The target was the phage head-tail adapter protein from Bacillota.

Target sequence: MRYDTPIFFQKIEHGAYDAATGNYGPQTISETRRMASVFDTGVDMMRLIYGRIEDGSVTAHIQNHYDRAFDRIRIGEKLYKVERARNLRHKQTFVLTEVQE

Starting minibinder: HFFRDIDRAIRRLAAAGGSPEAVRAFKDVLVRLKAEIVAGGGRSARDRRRIRLLNQSYLILTDMEEEPEDPAQVAAELRALLREMRQ

Predicted structure:
């Protein structure tokens, strides 16, 4: 398994409320990079049966635990939300669904 | 049939304490069920939800083979996933 794809954990910070104007300031986004193995969620079963039924999700593995709060994951130019996460002893896995495309 | 076969496989996994044989048998059930859906076309919303269930269950079992996990915890996760798909 190759961990050659950078993924970016994004934390979205809401802008501060300005009572004088009744408006919020701009959002900011901070990112933290991790190297991951990224693949289509159904790829292992594709090797076992002929077919083209797409799952529509991707799976990412990292060789550590990302323990900070985050809102979404960016991979390349695509944004993903976490559908499911599993914490194993030495790695973390994410099933991801794209949110902007 | 679909949900009954998966529920039975979960019970067998838990009863066998997550043995390699029970994991392999469960994976075989998932592959057979996916093959049946693909053979029937596999394009309805129901079929797509079932494919998602099968794919994610297969990944959980693969994770279990790579690193030891509590079989009761894995069975509970699989049951939760099955309940999500029955709605």
């Amino acid at each position: 398994m190759r961990y050659d794809t950078p993924i970016f954990f994004q934390k979205i910070e809401h802008g501060a409320y300005d009572a004088a104007t009744g408006n919020y300031g701009p959002q900011t986004i901070s990112e933290t990079r991790r190297m991951a193995s990224v693949f289509d969620t159904g790829v292992d079963m594709m090797r076992l049966i002929y077919g083209r039924i797409e799952d529509g999700s991707v799976t990412a593995h990292i060789q550590n635990h990302y323990d900070r709060a985050f809102d979404r994951i960016r991979i390349g130019e695509k944004l993903y939300k976490v559908e499911r996460a599993r914490n194993l002893r030495h790695k973390q896995t994410f099933v991801l669904t794209e949110v902007q495309e | 049939h679909f949900f009954r076969d998966i529920d039975r496989a979960i019970r067998r996994l838990a009863a066998a304490g997550g043995s390699p044989e029970a994991v392999r048998a469960f994976k075989d059930v998932l592959v057979r069920l996916k093959a049946e859906i693909v053979a029937g076309g596999g394009r309805s919303a129901r079929d797509r939800r079932r494919i998602r269930l099968l794919n994610q269950s297969y990944l959980i079992l693969t994770d279990m083979e790579e690193e030891p996990e509590d079989p009761a915890q894995v069975a509970a996760e699989l049951r939760a996933l099955l309940r999500e798909m029955r709605q």

The complexes described here were all modeled, and every binding outcome is a prediction drawn from them rather than a measurement.

The first design had glutamine in place of the binder's Arg8, and relative to the starting sequence, which served as the reference, predicted binding was about the same. This position in helix 1 made no lasting contact with the target as either residue, so its charge apparently mattered little. The reference kept arginine.

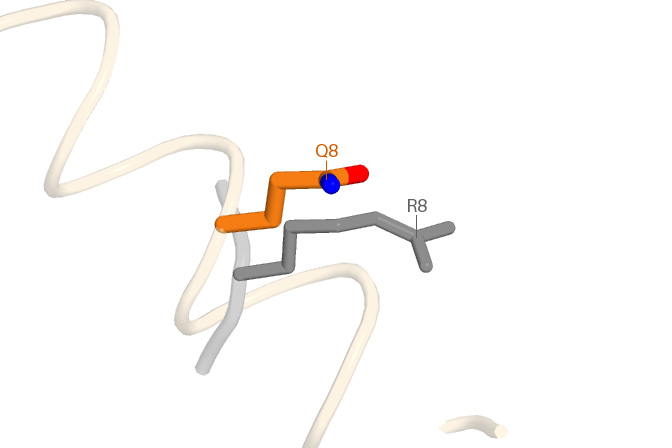
Glutamine in place of binder Arg8, with no target residue near enough to draw; in the close-ups, old side chains are gray, new ones orange and target residues blue. Dashes in these pictures mark polar contacts in a single prediction; the discussion ignores those that don't recur across predictions.

Tyrosine in place of the binder's Glu84, in helix 4, was expected to leave the complex about as strong as before. The glutamate had formed a salt bridge with the target's Arg84, whereas the tyrosine found no stable partner. That ion pair therefore seemed dispensable, as solvent-exposed ones often are. The mutation was not retained.

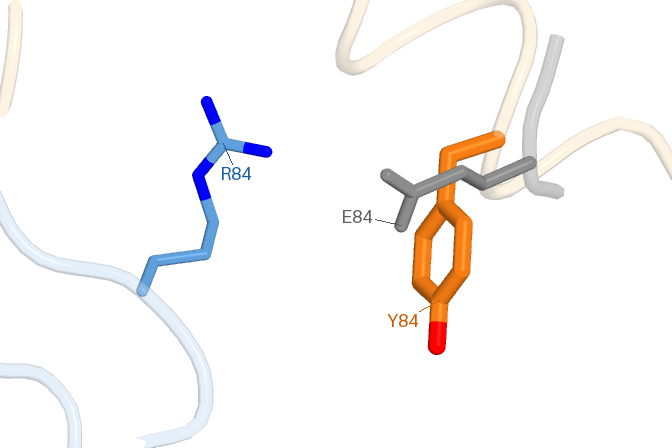
Tyrosine in place of binder Glu84, shown with target Arg84.

The variant with phenylalanine in place of Leu30 was predicted to be about as good a binder as the reference. The leucine, in helix 2, only grazed the target's Met45, and the larger ring made no consistent contact at all. Binder Arg52 settled against target Asp55, but with no evident benefit, and leucine stayed.

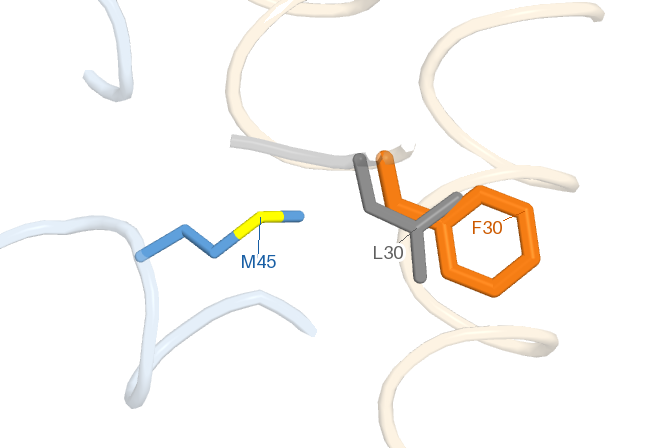
Phenylalanine in place of binder Leu30, shown with target Met45.

Given glutamate in place of Asp63, predicted binding rose. The aspartate, in helix 3, had made a salt bridge with the target's Arg86 and rested against its Leu88. Glutamate gave up the leucine contact but kept the bridge, and it also packed against and hydrogen-bonded to His61 and Thr93 on the target's strands. The extra methylene presumably let the same charge reach polar partners that aspartate could not. Elsewhere, binder Arg52 came to lie against target Asp55. This design became the reference.

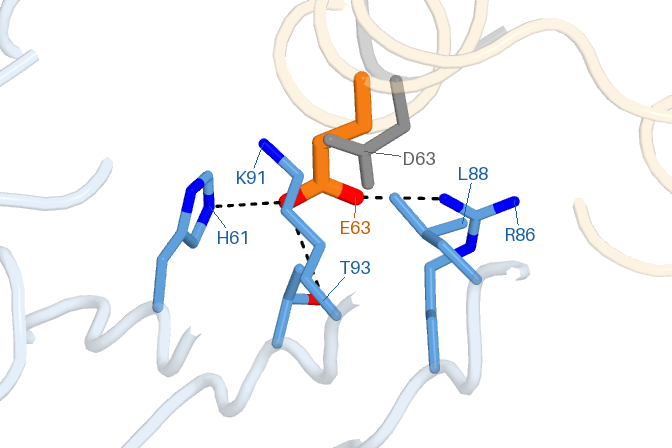
Glutamate in place of binder Asp63, shown with target His61, Arg86, Leu88, Lys91 and Thr93.

With arginine in place of Leu54 and phenylalanine in place of Tyr58, both in helix 3, predicted binding fell sharply. The leucine had sat at the fringe of the target's Met45, and the tyrosine had lain against Asp44, Met45 and Leu48 of the same target helix. The variant could not be placed on the target with confidence, so there were no new contacts to read. A charge beside a hydrophobic patch could have been costly, as could the missing hydroxyl, but the two effects were inseparable. Both mutations were dropped.

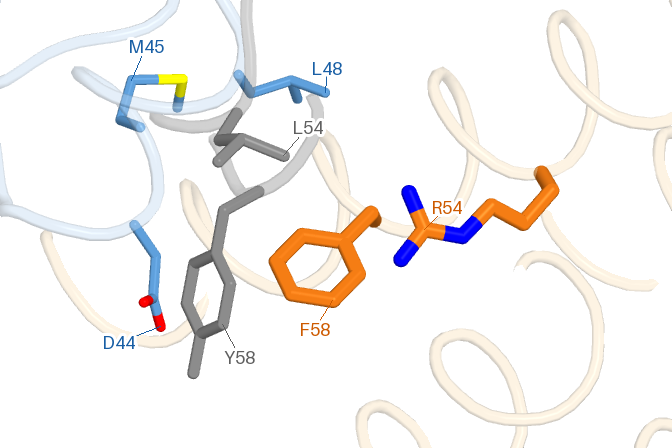
Arginine in place of binder Leu54 and phenylalanine in place of Tyr58, shown with target Asp44, Met45 and Leu48.

For leucine in place of Arg52 together with aspartate in place of Glu66, both in helix 3, the prediction was weaker binding than the reference. Leucine still lay against the target's Asp55, though it could not complement that charge. The shorter acid at 66 hardly reached the target's Lys91, with which glutamate had formed a salt bridge. Binder Val31 gained contact with target Leu48, but Val38 left target Ile53, and Gln56 lost its hydrogen bond to target Glu83. Either mutation might have been responsible, and neither was kept.

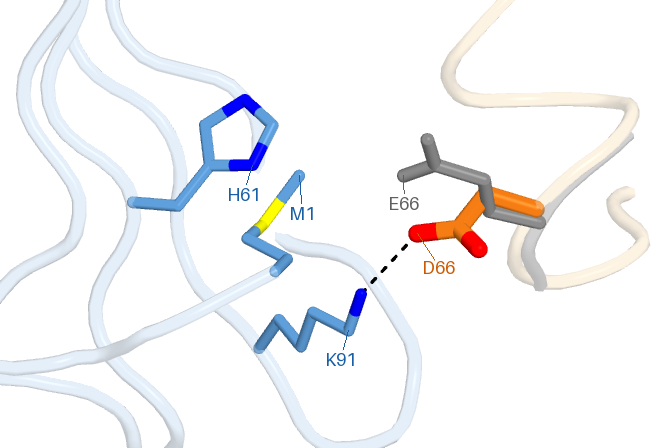
Aspartate in place of binder Glu66, shown with target Met1, His61 and Lys91.

The next design carried arginine in place of Gly17 and alanine in place of Asp28, and its computed binding remained close to that of the reference. Neither the loop position 17 nor position 28 in helix 2 engaged the target before or after. Making the binder more positive at these sites seemed to offer nothing, and the reference stood.

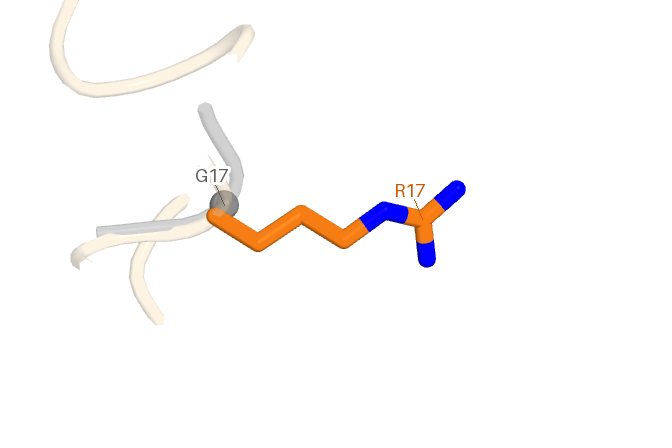
Arginine in place of binder Gly17, with no target residue close enough to draw.

Arginine in place of Glu67, combined with aspartate in place of Glu77, was expected to weaken the complex greatly. Glu67, in the loop after helix 3, had nestled against the target's Leu88, Arg89 and His90, hydrogen-bonding to the backbone of the latter two and to the histidine side chain. Glu77, in helix 4, had paired with target Arg86. No reliable binding mode emerged for the variant. Reversing a charge beside a basic loop was a plausible cause, though the shorter acid at 77 may also have fallen short of its partner. Both glutamates stayed.

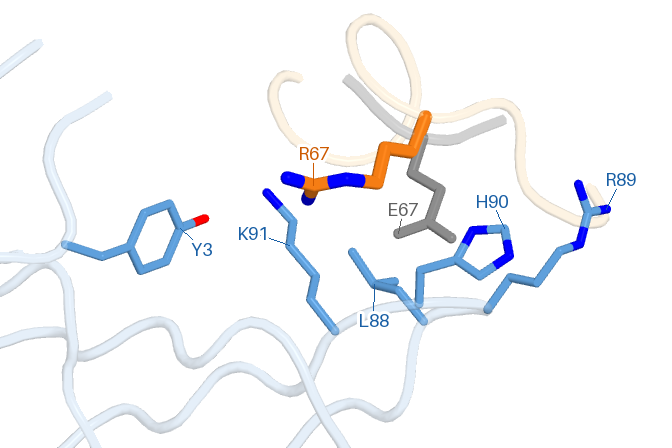
Arginine in place of binder Glu67, laid onto the earlier design's pose, with target Tyr3, Leu88, Arg89, His90 and Lys91.

Glutamine in place of Arg8 came up again, now on the Glu63 background, and the variant was modeled to bind about as well as the reference. Position 8 still had no regular partner. Binder Arg52 exchanged its packing against target Asp55 for a salt bridge with it, to no apparent advantage, and the mutation was set aside.

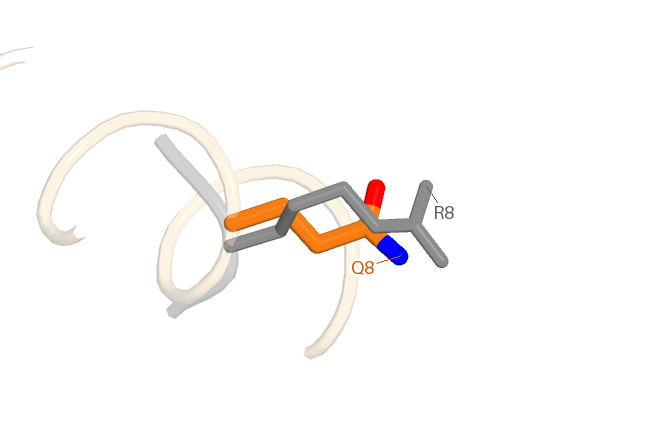
Glutamine in place of binder Arg8, with no target residue within drawing range.

Predicted binding stayed level given glutamate in place of Arg12. Neither residue at this helix 1 position held a contact with the target, which probably explained why a full charge reversal was tolerated. Binder Arg52 again formed a salt bridge with target Asp55, and the reference was unchanged.

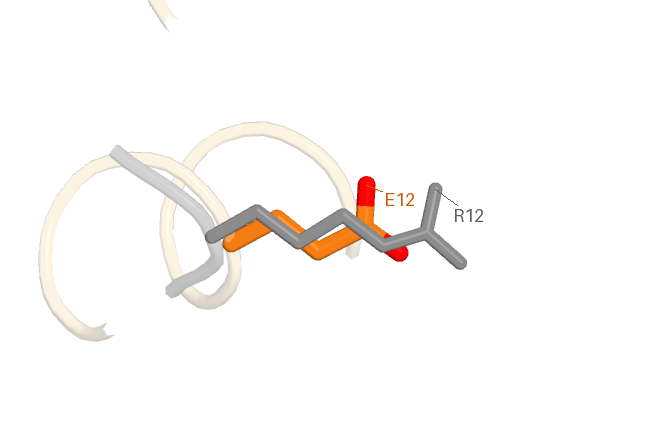
Glutamate in place of binder Arg12, with no target residue near enough to show.

With alanine in place of Asp28, this time alone, computed binding held steady. Neither side chain engaged the target, in agreement with the earlier double mutant, so this carboxylate appeared to play no part in recognition. Aspartate was kept.

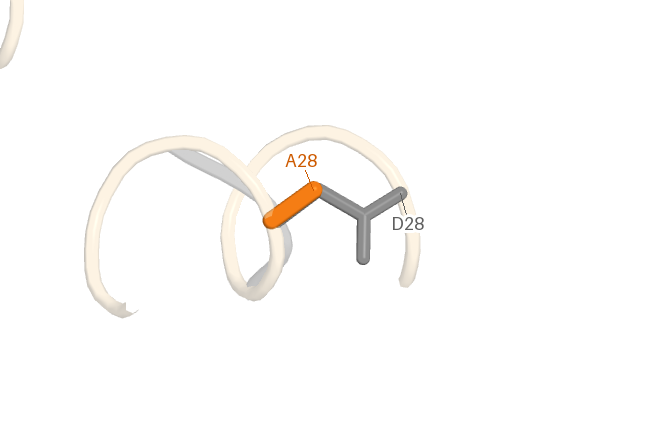
Alanine in place of binder Asp28, with no target residue close enough to appear.

For leucine in place of Ala35 and valine in place of Ile60, the predicted result was weaker binding. In helix 2, the leucine packed against the target's Ile49, which alanine had only brushed. In helix 3, valine lay against target Arg86 much as isoleucine had. These contacts did not account for the decline, and neither mutation was tested alone or carried forward.

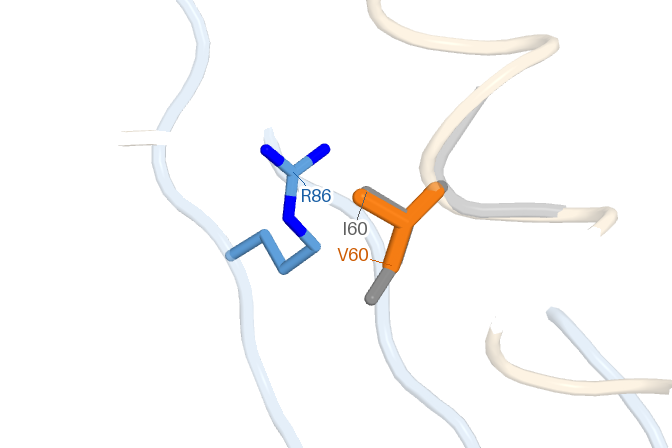
Valine in place of binder Ile60, shown with target Arg86.

Another design had asparagine in place of Gly17 and tyrosine in place of Lys34, and relative to the reference its predicted binding improved greatly. Position 17 remained out of contact. In helix 2, Lys34 had packed against the target's Met45 and Ile49; tyrosine kept that packing and added a hydrogen bond to the backbone of target Ile53. Binder Val31 also closed onto Met45, and binder Asn55 onto target Thr41 and Asp55, while Arg52 eased away from that aspartate.

An aromatic ring tipped with a hydroxyl suits a hydrophobic patch bordered by exposed backbone, so the tyrosine was the likelier contributor. It was never tested alone, however, and an effect of Asn17 could not be excluded. Both mutations passed into the new reference.

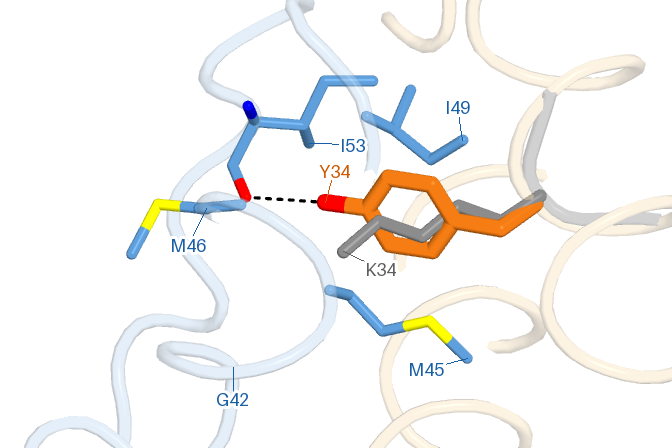
Tyrosine in place of binder Lys34, shown with target Gly42, Met45, Met46, Ile49 and Ile53.

Phenylalanine in place of Leu54 was expected to weaken the complex severely. The leucine had made only glancing contact with the target's Met45, and the ring did no better with Met46. The losses lay around it: binder Val31 came off Met45, Asn55 no longer packed on target Asp55, and Tyr58 left target Asp44. I would infer that leucine helped seat its neighbors and that a larger residue disturbed them, which would also fit the earlier result with arginine here. Leucine was retained.

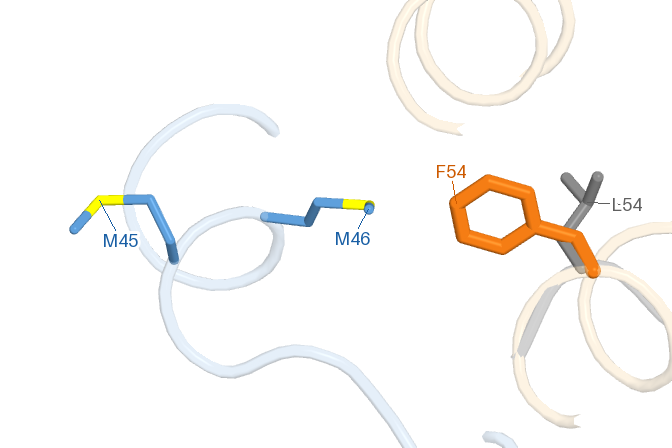
Phenylalanine in place of binder Leu54, shown with target Met45 and Met46.

The variant with aspartate in place of Glu67 was predicted to bind the target about as well as the reference. The shorter side chain lost the backbone hydrogen bonds and packing at target Arg89 and His90, but kept Leu88 and picked up Lys91. Taken with the earlier arginine variant, this suggested that negative charge near the basic loop mattered more than exact geometry. Glutamate remained in the reference.

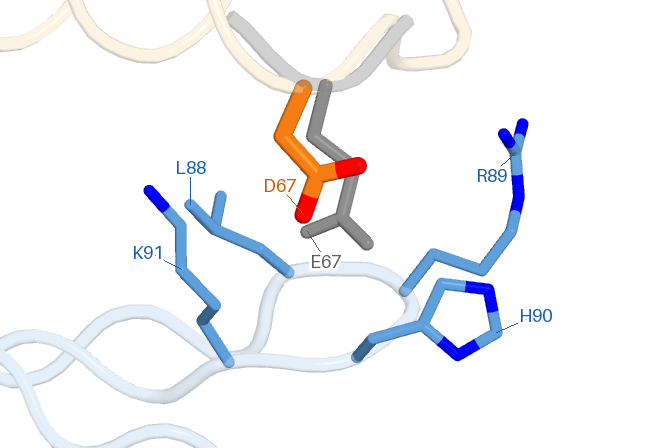
Aspartate in place of binder Glu67, shown with target Leu88, Arg89, His90 and Lys91.

Given leucine in place of Arg52 and serine in place of Glu84, predicted binding dropped steeply. Position 84 had no stable partner before or after, and leucine actually packed against target Asp55, which the arginine had only skimmed. Yet binder Asn55 lost its packing on that aspartate, and the hydrogen bonds from Gln56 to target Glu83 and from Glu63 to target Thr93 disappeared. Both designs containing Leu52 had now declined and lost the same Gln56 bond, hinting that a hydrophobic residue fitted poorly near these target acids. It was never isolated, though, and both mutations were discarded.

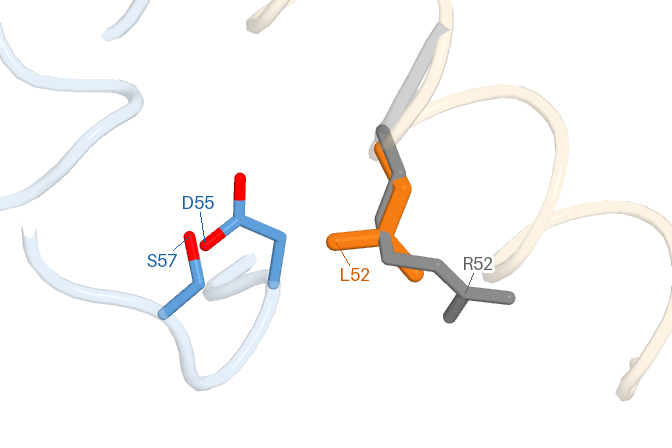
Leucine in place of binder Arg52, shown with target Asp55 and Ser57.

The best design overall thus differed from the start by Asn17, Tyr34 and Glu63. It was predicted to bind far better, with a confidently modeled interface.

Final sequence: HFFRDIDRAIRRLAAANGSPEAVRAFKDVLVRLYAEIVAGGGRSARDRRRIRLLNQSYLILTEMEEEPEDPAQVAAELRALLREMRQ

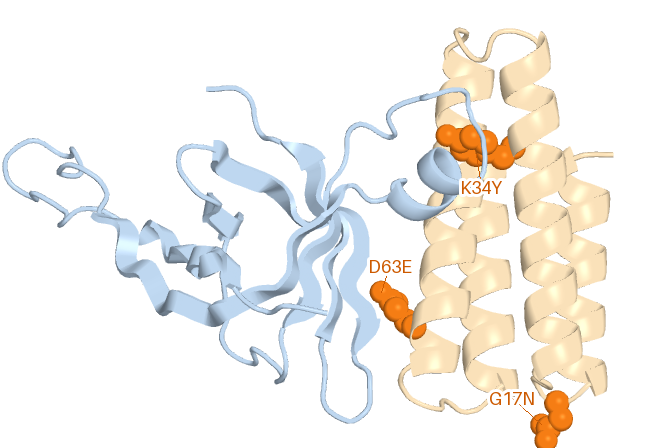
The final complex, with the target in pale blue, the binder in pale orange and the side chains that differ from the start as orange spheres.

The predictions favored a binder that covered the target's hydrophobic patch of Met45, Leu48, Ile49 and Ile53 with nonpolar and aromatic side chains. Binder Val31, Val38, Ile51 and Tyr58 did this, along with Tyr34, whose hydroxyl also reached the target backbone. In the middle, binder Leu59 packed on target Phe39 and Thr59, and Ile60 on target Arg86, while the amides of Asn55 and Gln56 hydrogen-bonded to target Asp55, Glu83 and Arg84. Several of these positions were never varied, so their roles rested on the modeled contacts alone.

On the basic side, from target Arg86 to Lys91, the models favored acids at binder positions 63, 66, 67, 69 and 77. Glutamate outdid aspartate at 63, where it reached target His61 and Thr93, whereas either served at 67. The clearest thing to avoid was added bulk at Leu54. Leucine at 52, arginine at 67, shorter acids at 66 and 77, phenylalanine at 58 and the Leu35–Val60 pair were also suspect, although each was seen only in a double mutant. The mutations made at 8, 12, 28 and 30, and tyrosine at 84, had little effect on predicted binding.